Researcher: One glutamate stands out on this target: three arginines of the starting antibody reach for it. The target is an HTH cro/C1-type domain-containing protein from Vagococcus, and the binder is an Fv with a heavy chain (HC) and a light chain (LC).
Target sequence: MNTAMQKINLKEFADSKNVTVRQITEGTGISESIVNSMYNTGEFDGNDIKINDILEIMDFLGIEKVSSLVPRIK
Starting Fv, VH then VL: VH: EVQLQQSGAELVRPGASVKLSCTASGFNLRDDRLHWVKQRPEQGLEWIGRIGMLFGLTRYAPKFQDKATITADTSSNTAYLQLSSLTSEDTAVYYCTRRPTAGIIYLKYWGQGTTLTVSS VL: DIQMTQTTSSLSASLGDRVTISCRASQDIGGALNWYQQKPDGTVKLLIYYASTQASGVPSRFSGSGSGTDYSLTISNLEQEDIATYFCQQSVSVKLTFGGGTKVEIK

Computed backbone of the complex, before any changes:
Amino acid sequence: MNTAMQKINLKEFADSKNVTVRQITEGTGISESIVNSMYNTGEFDGNDIKINDILEIMDFLGIEKVSSLVPRIK
Amino acid sequence: EVQLQQSGAELVRPGASVKLSCTASGFNLRDDRLHWVKQRPEQGLEWIGRIGMLFGLTRYAPKFQDKATITADTSSNTAYLQLSSLTSEDTAVYYCTRRPTAGIIYLKYWGQGTTLTVSS
Amino acid sequence: DIQMTQTTSSLSASLGDRVTISCRASQDIGGALNWYQQKPDGTVKLLIYYASTQASGVPSRFSGSGSGTDYSLTISNLEQEDIATYFCQQSVSVKLTFGGGTKVEIK
């Protein structure tokens, strides 16, 4: 199966709430390197991220719709 | 104003289970994270775990993974702490506490505490 | 796990004294340090967050300082209502941990 890079709007949500990469790491338990990569590139490798990681980000930032964070997911 | 009201004191026997409650007013639990904290007599505070209300995501301190179950009912704005197989070590005051808003990791609002006594 | 140590478990001071309570983390916590007050009746209140930011409604005599592993809470002018136990707490990891507490009494 091919690696699939997915768009993620993490920077938009983090910036709008004045939340840093470190605070997201602290609030979600996701490694700082992974959070930092998503923030700076606007993408994630589907093989590196589990669905619970996405849900933890949404829970921490109060994001109700997954499509707002990861547009390709319906 | 945000308030957390906890259920009343409990006196239970060893081996039983108990379910403590924490009801929020002044905010919608939907995007909340709620934490439970234990305090034994003359001892410090221990974090038990938390629940995130959007997706029911829980995390527990390792020592409480087999002792505690945290649940919530957003329709009643209530979170619960269930403690199983009670022993004298579970005698403590239990607090619920929460963050002020999404994207914050410090705890601002605290319930009044619930005293649990486990006695034969 | 990150251990939080308050080496002074109890202290006595006079009204009007400047009181300093210390808290040490087992590793660098980058200022992710909060202070709580627990009154004798069990009531818990946030005083300071992010090491030095005063929570709303907290008297100006309470201040926090520190960085890295070493943090402190200062009460600049001790008052009767400040009789309480003070806890530090780190929030760097998803597993939160508290210091053992420092009980403040009036001489």
Which glutamate is it, and what surrounds it?

Modeller: It is target E56, on a helix. HC R33, R50 and R59 all form salt bridges with it, and R33 also pairs with D59. Beside them, HC F55 packs on L55, M58 and D59, and HC L57 packs on L55 and E56. From CDR-H3, R99 hydrogen-bonds to the backbone of D59 and F60, the backbone of G103 bonds to that of F60, and I105 packs on E26 and F60. The light chain adds Y50 at Q23 and V94 at T28. Residue numbers simply count along each chain as shown. Nobody has measured binding here: the structures and the effects of mutations alike are a prediction model's output.

Researcher: The starting Fv is the first reference. In CDR-H3, what does the mutant with HC T101L and A102P do?

Modeller: It ranks better than the reference and replaces it. A102 packs on target L61; P102 packs on L61 and also G62. L101, like T101, has no steady contact. The proline's larger nonpolar surface may help, but the two mutations are not separated, so neither earns the credit.

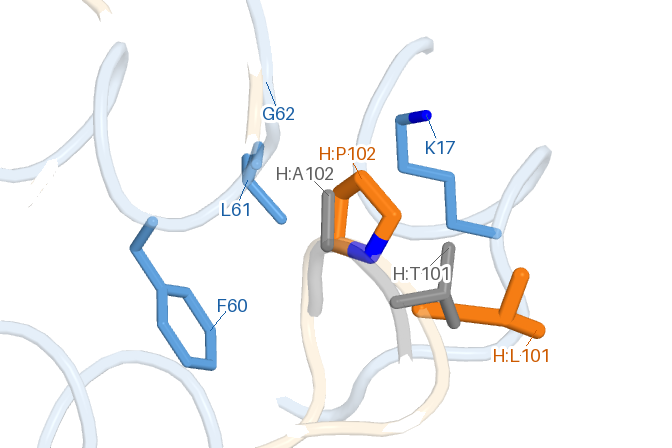
HC A102P and T101L near target K17, F60, L61 and G62, with old side chains gray, new ones orange and target residues blue. These views use one predicted model apiece and draw its polar contacts as dashes; the text follows the consensus of the predictions, so the two can differ.

Researcher: Staying in CDR-H3, what about P102A, G103S and I105L together on HC?

Modeller: This mutant is strongly disfavored by the calculation, so the reference stays. In the reference, P102 covers L61 and G62, the G103 backbone bonds to F60, and I105 packs on E26 and F60. The model finds no placement of the mutant it trusts, so there are no new contacts to read and no way to single out one mutation.

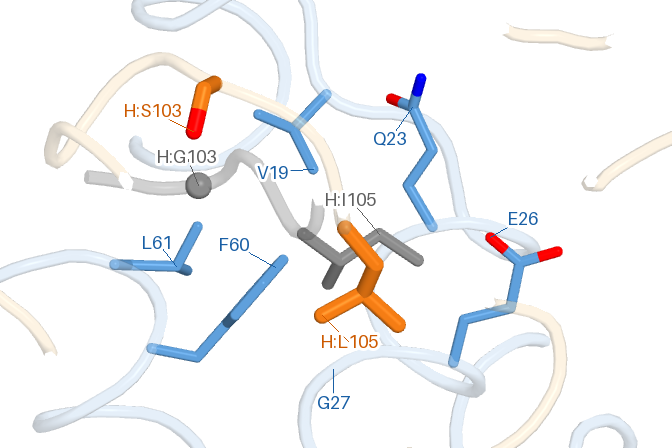
HC I105L and G103S laid onto the earlier design's pose, near target V19, Q23, E26, G27, F60 and L61.

Researcher: Next, a mutant spanning two loops: HC R50G and F55W in CDR-H2, with LC G30Y in CDR-L1.

Modeller: By the score it is far inferior, and the reference is kept. R50G removes the side chain that pairs with E56, and F55W enlarges the ring that rests on L55, M58 and D59. LC G30 only grazes R22 to begin with. Losing a positive charge opposite E56 plausibly hurts, but again no reliable pose emerges, and the three mutations stay entangled.

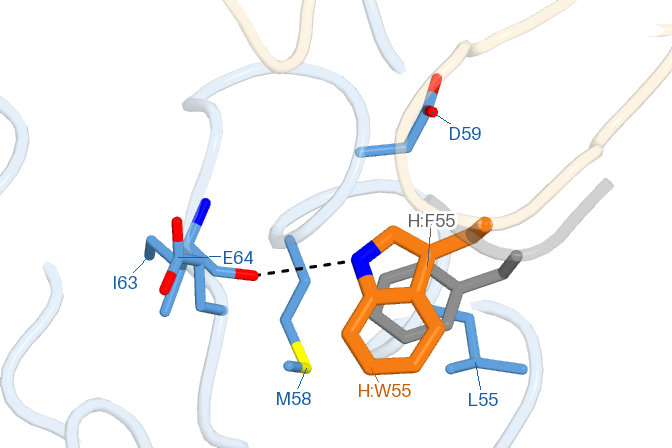
HC F55W near target L55, M58, D59, I63 and E64.

Researcher: Now a single mutation in CDR-H2, HC L57F.

Modeller: It is predicted to diminish binding by a large margin, and the reference holds. Yet F57 keeps the packing of L57 on L55 and E56 and adds N52, while LC V94 gains contact with G27. The contacts therefore don't explain the loss. The ring's extra bulk may be poorly accommodated, but that is only a guess.

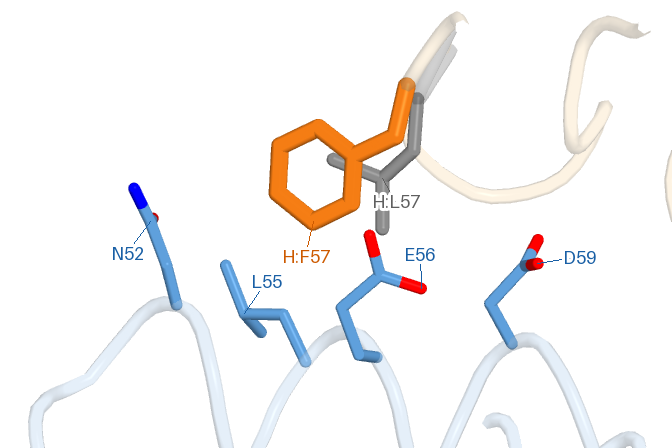
HC L57F near target N52, L55, E56 and D59.

Researcher: HC G52A, in the same loop, adds just one methyl group. How does it fare?

Modeller: Much worse than the reference, which remains in place. G52 hardly meets D59, whereas A52 packs against it. LC V94 also gains G27, but HC L54 loses its packing on G62. Even a methyl may be too large here, although the listed contacts account for little of so big a drop.

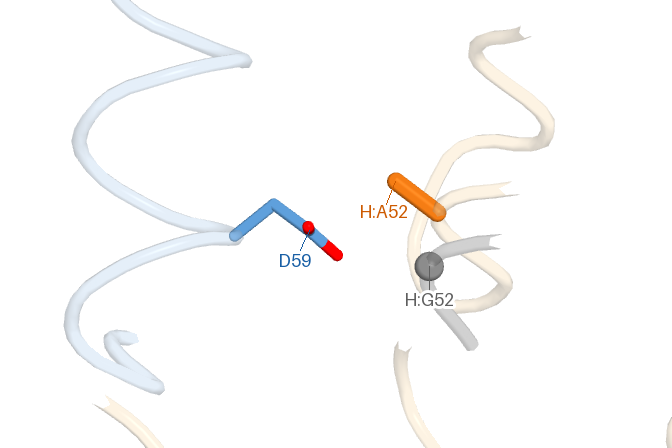
HC G52A near target D59.

Researcher: What if HC F55 becomes an acid, F55E?

Modeller: The calculation disfavors it heavily, and the reference is unchanged. F55 packs on L55, M58 and D59; E55 holds no steady contact. Around it, L54 loses G62, R59 loses its hydrogen bond to the backbone of T28, and I105 loses E26. The backbone of M53 does gain a bond to D59. A likely reason is that a negative side chain is a poor substitute for a nonpolar ring beside acidic D59.

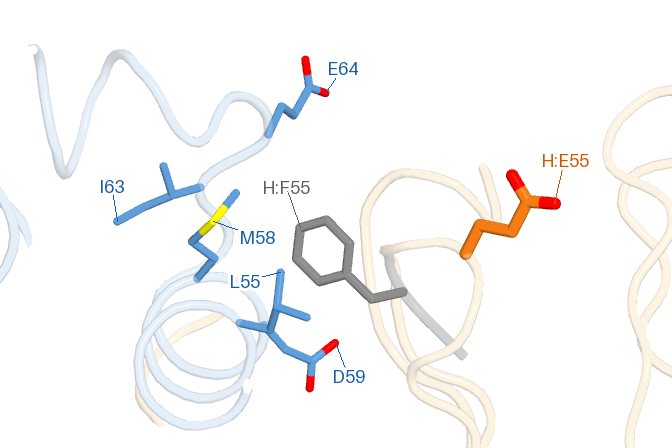
HC F55E near target L55, M58, D59, I63 and E64.

Researcher: And the double mutant HC R50T and L57R, which takes an arginine from one CDR-H2 position and puts one at another?

Modeller: It ranks far worse, so nothing is carried forward. The reference has R50 paired with E56 and L57 packed on L55 and E56. T50 has no charge to offer E56, which may matter, but the model is unsure how this mutant sits, so whether R57 makes up for it can't be seen.

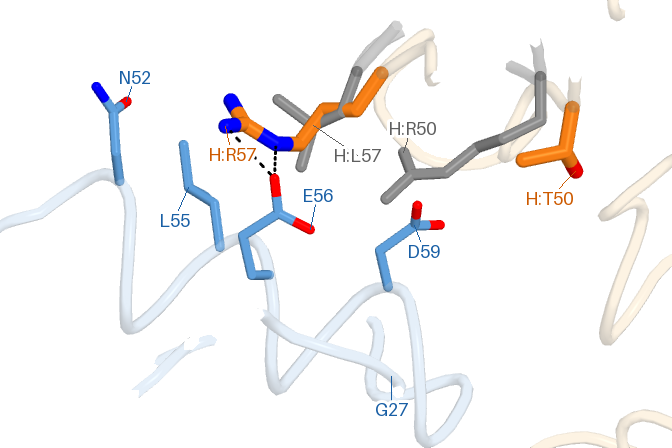
HC L57R and R50T near target G27, N52, L55, E56 and D59.

Researcher: On the light chain, what does G30R do in CDR-L1?

Modeller: It is predicted to boost binding strongly, and it becomes the new reference. G30 only brushes target R22. R30 packs on R22, bonds to it through its own backbone and forms a salt bridge with E32, despite the like charge of R22 close by. LC I29 gives up its backbone bond to R22, while HC R99 gains packing on F60. The probable benefit is reach: glycine has no side chain to cover this edge of the site.

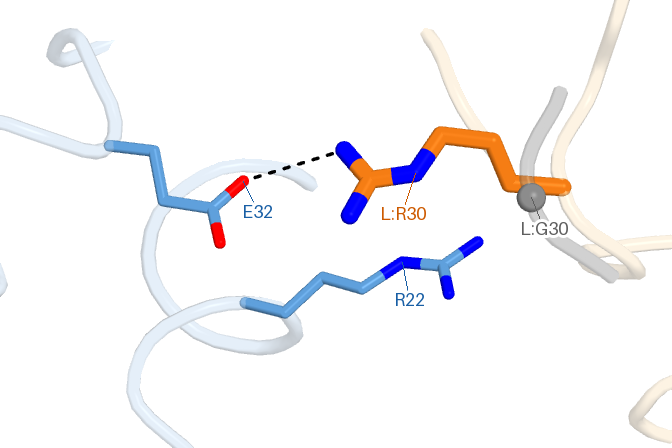
LC G30R near target R22 and E32.

Researcher: With LC R30 in place, what about V92H in CDR-L3?

Modeller: It scores about level with the reference, which is retained with V92. V92 barely meets E26, while H92 hydrogen-bonds to it, and HC R30 gains a salt bridge with E64. Polar contacts at the rim, exposed to water, may add little net strength.

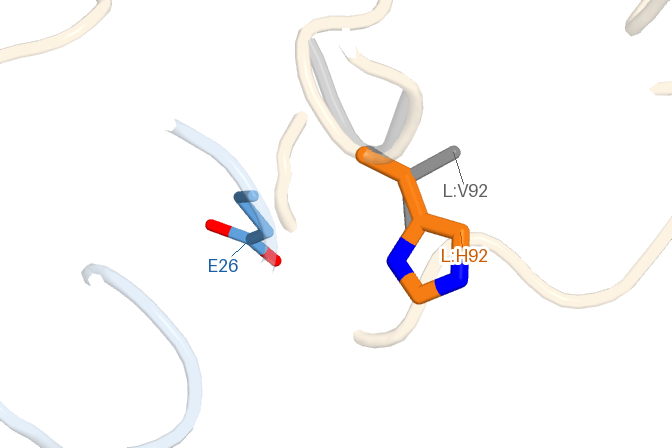
LC V92H near target E26.

Researcher: Try LC V92H again, now joined by LC L96W and HC I105L.

Modeller: This mutant is superior by the score and becomes the reference. L105 packs on Q23 as well as the E26 and F60 that I105 already touches. H92 again bonds to E26, W96 has no steady contact, and LC Y50 loses its packing on Q23. Since V92H alone changes little, the gain seems to need I105L, L96W or the combination. The wider nonpolar contact of L105 is a reasonable candidate, not a proven one.

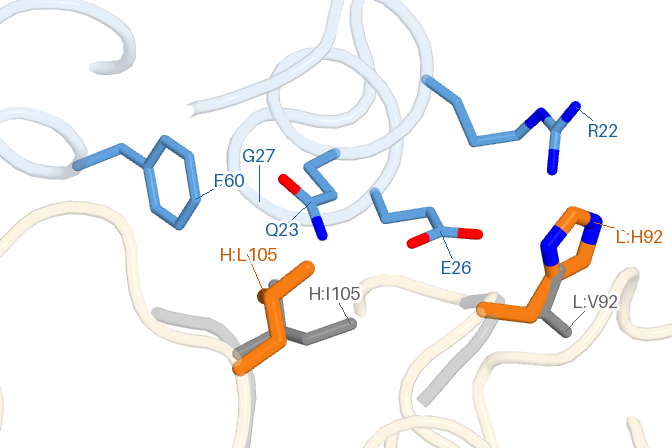
HC I105L and LC V92H near target R22, Q23, E26, G27 and F60.

Researcher: Back on the heavy chain, consider R50Y, M53R and G103Y together.

Modeller: They rank worse than the reference, which stays. R53 gains hydrogen bonds to the backbone of D59 and F60, and Y103 packs on K17, V19, F60 and L61. Against that, Y50 merely skims E56, the G103 backbone bond to F60 gives way to one with Q23, and R33 loses both its salt bridge with D59 and its packing on F60. Weaker charge pairing with the acids may outweigh the new contacts, though the mutations can't be told apart.

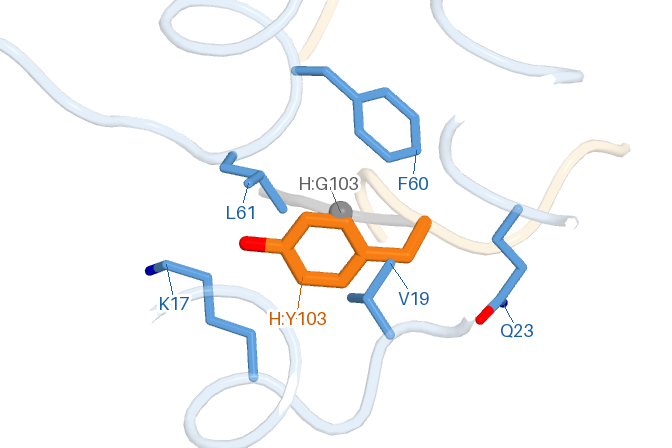
HC G103Y near target K17, V19, Q23, F60 and L61.

Researcher: What happens with HC G103S plus L105F?

Modeller: A steep loss is predicted, and the reference survives. F105 keeps the contacts of L105 and adds G27, and S103 packs on V19. But the backbone at 103 now bonds to Q23 instead of F60, and R99 loses its hydrogen bonds to the backbone of D59 and F60. Those lost polar contacts are a plausible cause; which mutation brings them about is unresolved.

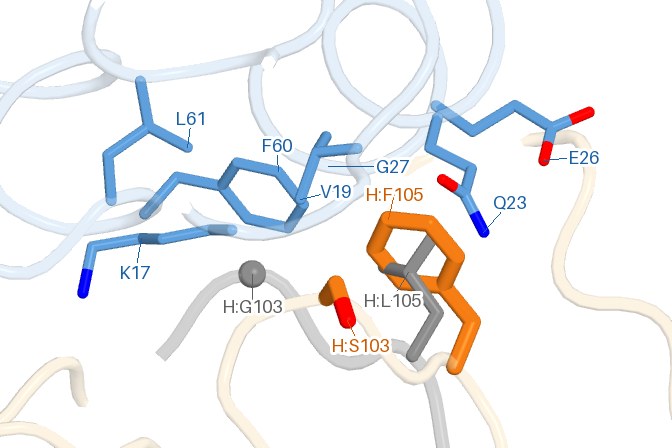
HC L105F and G103S near target K17, V19, Q23, E26, G27, F60 and L61.

Researcher: And HC G103W on its own?

Modeller: It is inferior by the score, and the reference keeps G103. W103 packs broadly, on K17, V19, F60 and L61, but the backbone bond to F60 disappears, P102 loses L61, and HC D31 ends up near the like charge of E64. The large side chain probably costs more in displaced contacts than it earns in packing.

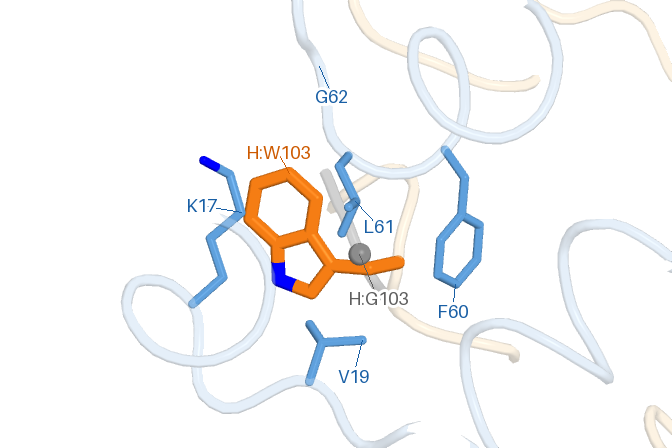
HC G103W near target K17, V19, F60, L61 and G62.

Researcher: Returning to CDR-L1, what if LC R30 becomes tyrosine, R30Y?

Modeller: The prediction hardly moves, so the reference keeps R30. Y30 gives up the salt bridge with E32 and the backbone bond to R22 but still packs on R22. H92 gains packing on E26, and HC R30 loses its bond to the backbone of G62. An aromatic ring can sit well against an arginine, which may be why the charge proves dispensable.

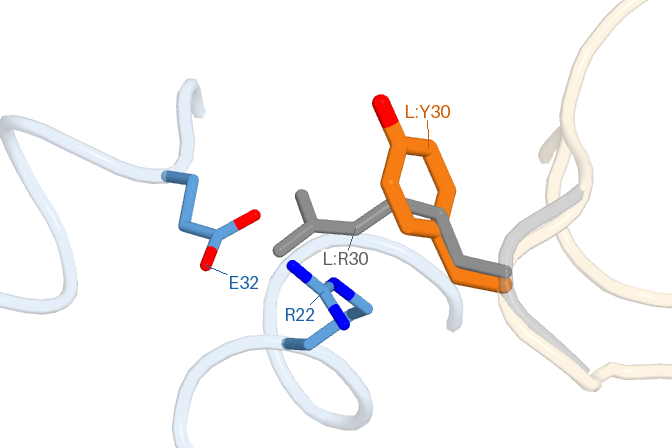
LC R30Y near target R22 and E32.

Researcher: HC I104V is a small trim in CDR-H3. Does it matter?

Modeller: Not noticeably: it ranks level with the reference, which is left as it is. I104 and V104 both make only marginal contact with F60. LC Y50 gains packing on Q23 and HC R30 loses the G62 backbone bond. Two similar nonpolar side chains at the edge would be expected to behave alike.

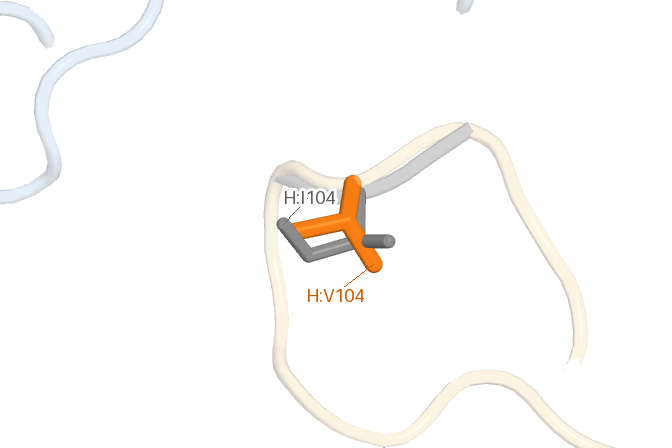
HC I104V, with no target residue close enough to be drawn.

Researcher: Now HC F55I with P102L.

Modeller: The pair is disfavored by a wide margin, and the reference stands. I55 still packs on L55 and D59 but loses M58, while L102 keeps L61 and G62 and adds K17. Elsewhere, R99 loses its bond to the backbone of D59, and the G103 backbone trades F60 for Q23. Isoleucine's smaller, non-aromatic side chain may fill the site less well, but the share due to P102L is unknown.

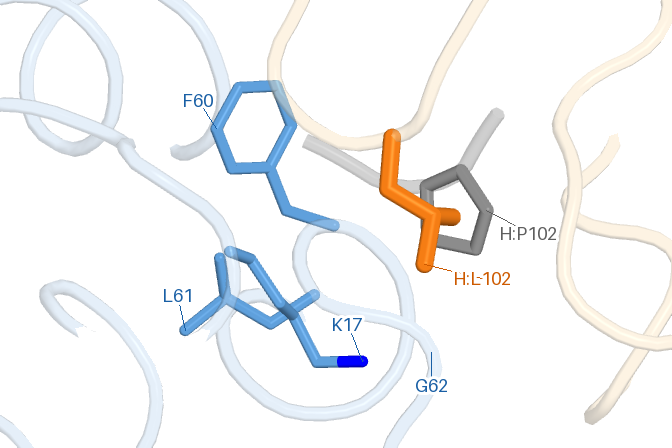
HC P102L near target K17, F60, L61 and G62.

Researcher: And HC R50P, G52S and G103L together?

Modeller: They rank far worse, leaving the reference intact. The mutant gives up the R50 charge that faces E56 and alters two glycines, at 52 near D59 and at 103 beside F60. The predicted pose is too uncertain to show what replaces those contacts, so the blame can't be divided.

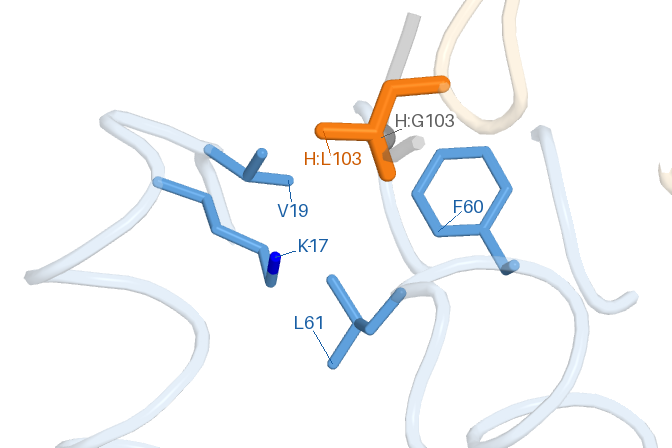
HC G103L near target K17, V19, F60 and L61.

Researcher: Which design is best overall?

Modeller: The current reference, with HC T101L, A102P and I105L and LC G30R, V92H and L96W. It ranks far better than the starting Fv.
Best design, VH then VL: VH: EVQLQQSGAELVRPGASVKLSCTASGFNLRDDRLHWVKQRPEQGLEWIGRIGMLFGLTRYAPKFQDKATITADTSSNTAYLQLSSLTSEDTAVYYCTRRPLPGILYLKYWGQGTTLTVSS VL: DIQMTQTTSSLSASLGDRVTISCRASQDIRGALNWYQQKPDGTVKLLIYYASTQASGVPSRFSGSGSGTDYSLTISNLEQEDIATYFCQQSHSVKWTFGGGTKVEIK

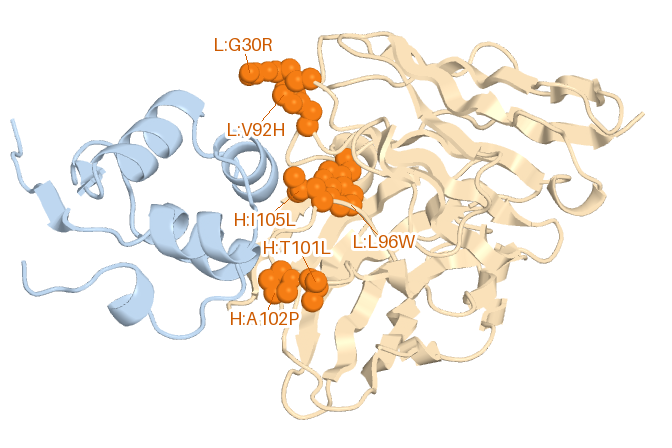
The whole final complex, target pale blue and binder pale orange, with the side chains that differ from the start as orange spheres.

Researcher: So what does this target want from a binder?

Modeller: The predictions favor positive charge facing E56 and D59. HC R33, R50 and R59 supply it; every mutant lacking R50 ranks worse, though always with other mutations present. HC R99 adds hydrogen bonds to the backbone of D59 and F60.

Beside that cluster, they favor a nonpolar aromatic at HC 55. Glutamate alone is heavily disfavored, while tryptophan and isoleucine fail only in company. Leucine suits HC 57, where phenylalanine alone does badly.

Glycine looks best at HC 52 and 103. Alanine at 52 and tryptophan at 103 each lose ground alone, so extra packing there doesn't guarantee a better score. Nonpolar side chains suit HC 102 and 105; proline and leucine, respectively, appear in improved mutants, but neither is tested alone.

On the light chain, position 30 favors a side chain long enough to cover R22. Arginine and tyrosine score alike, so the salt bridge with E32 seems optional. LC 92 and HC 104 tolerate the swaps tried. The main things to avoid are an acid at HC 55, added bulk at HC 52, 57 or 103, and giving up the arginines that face the acids.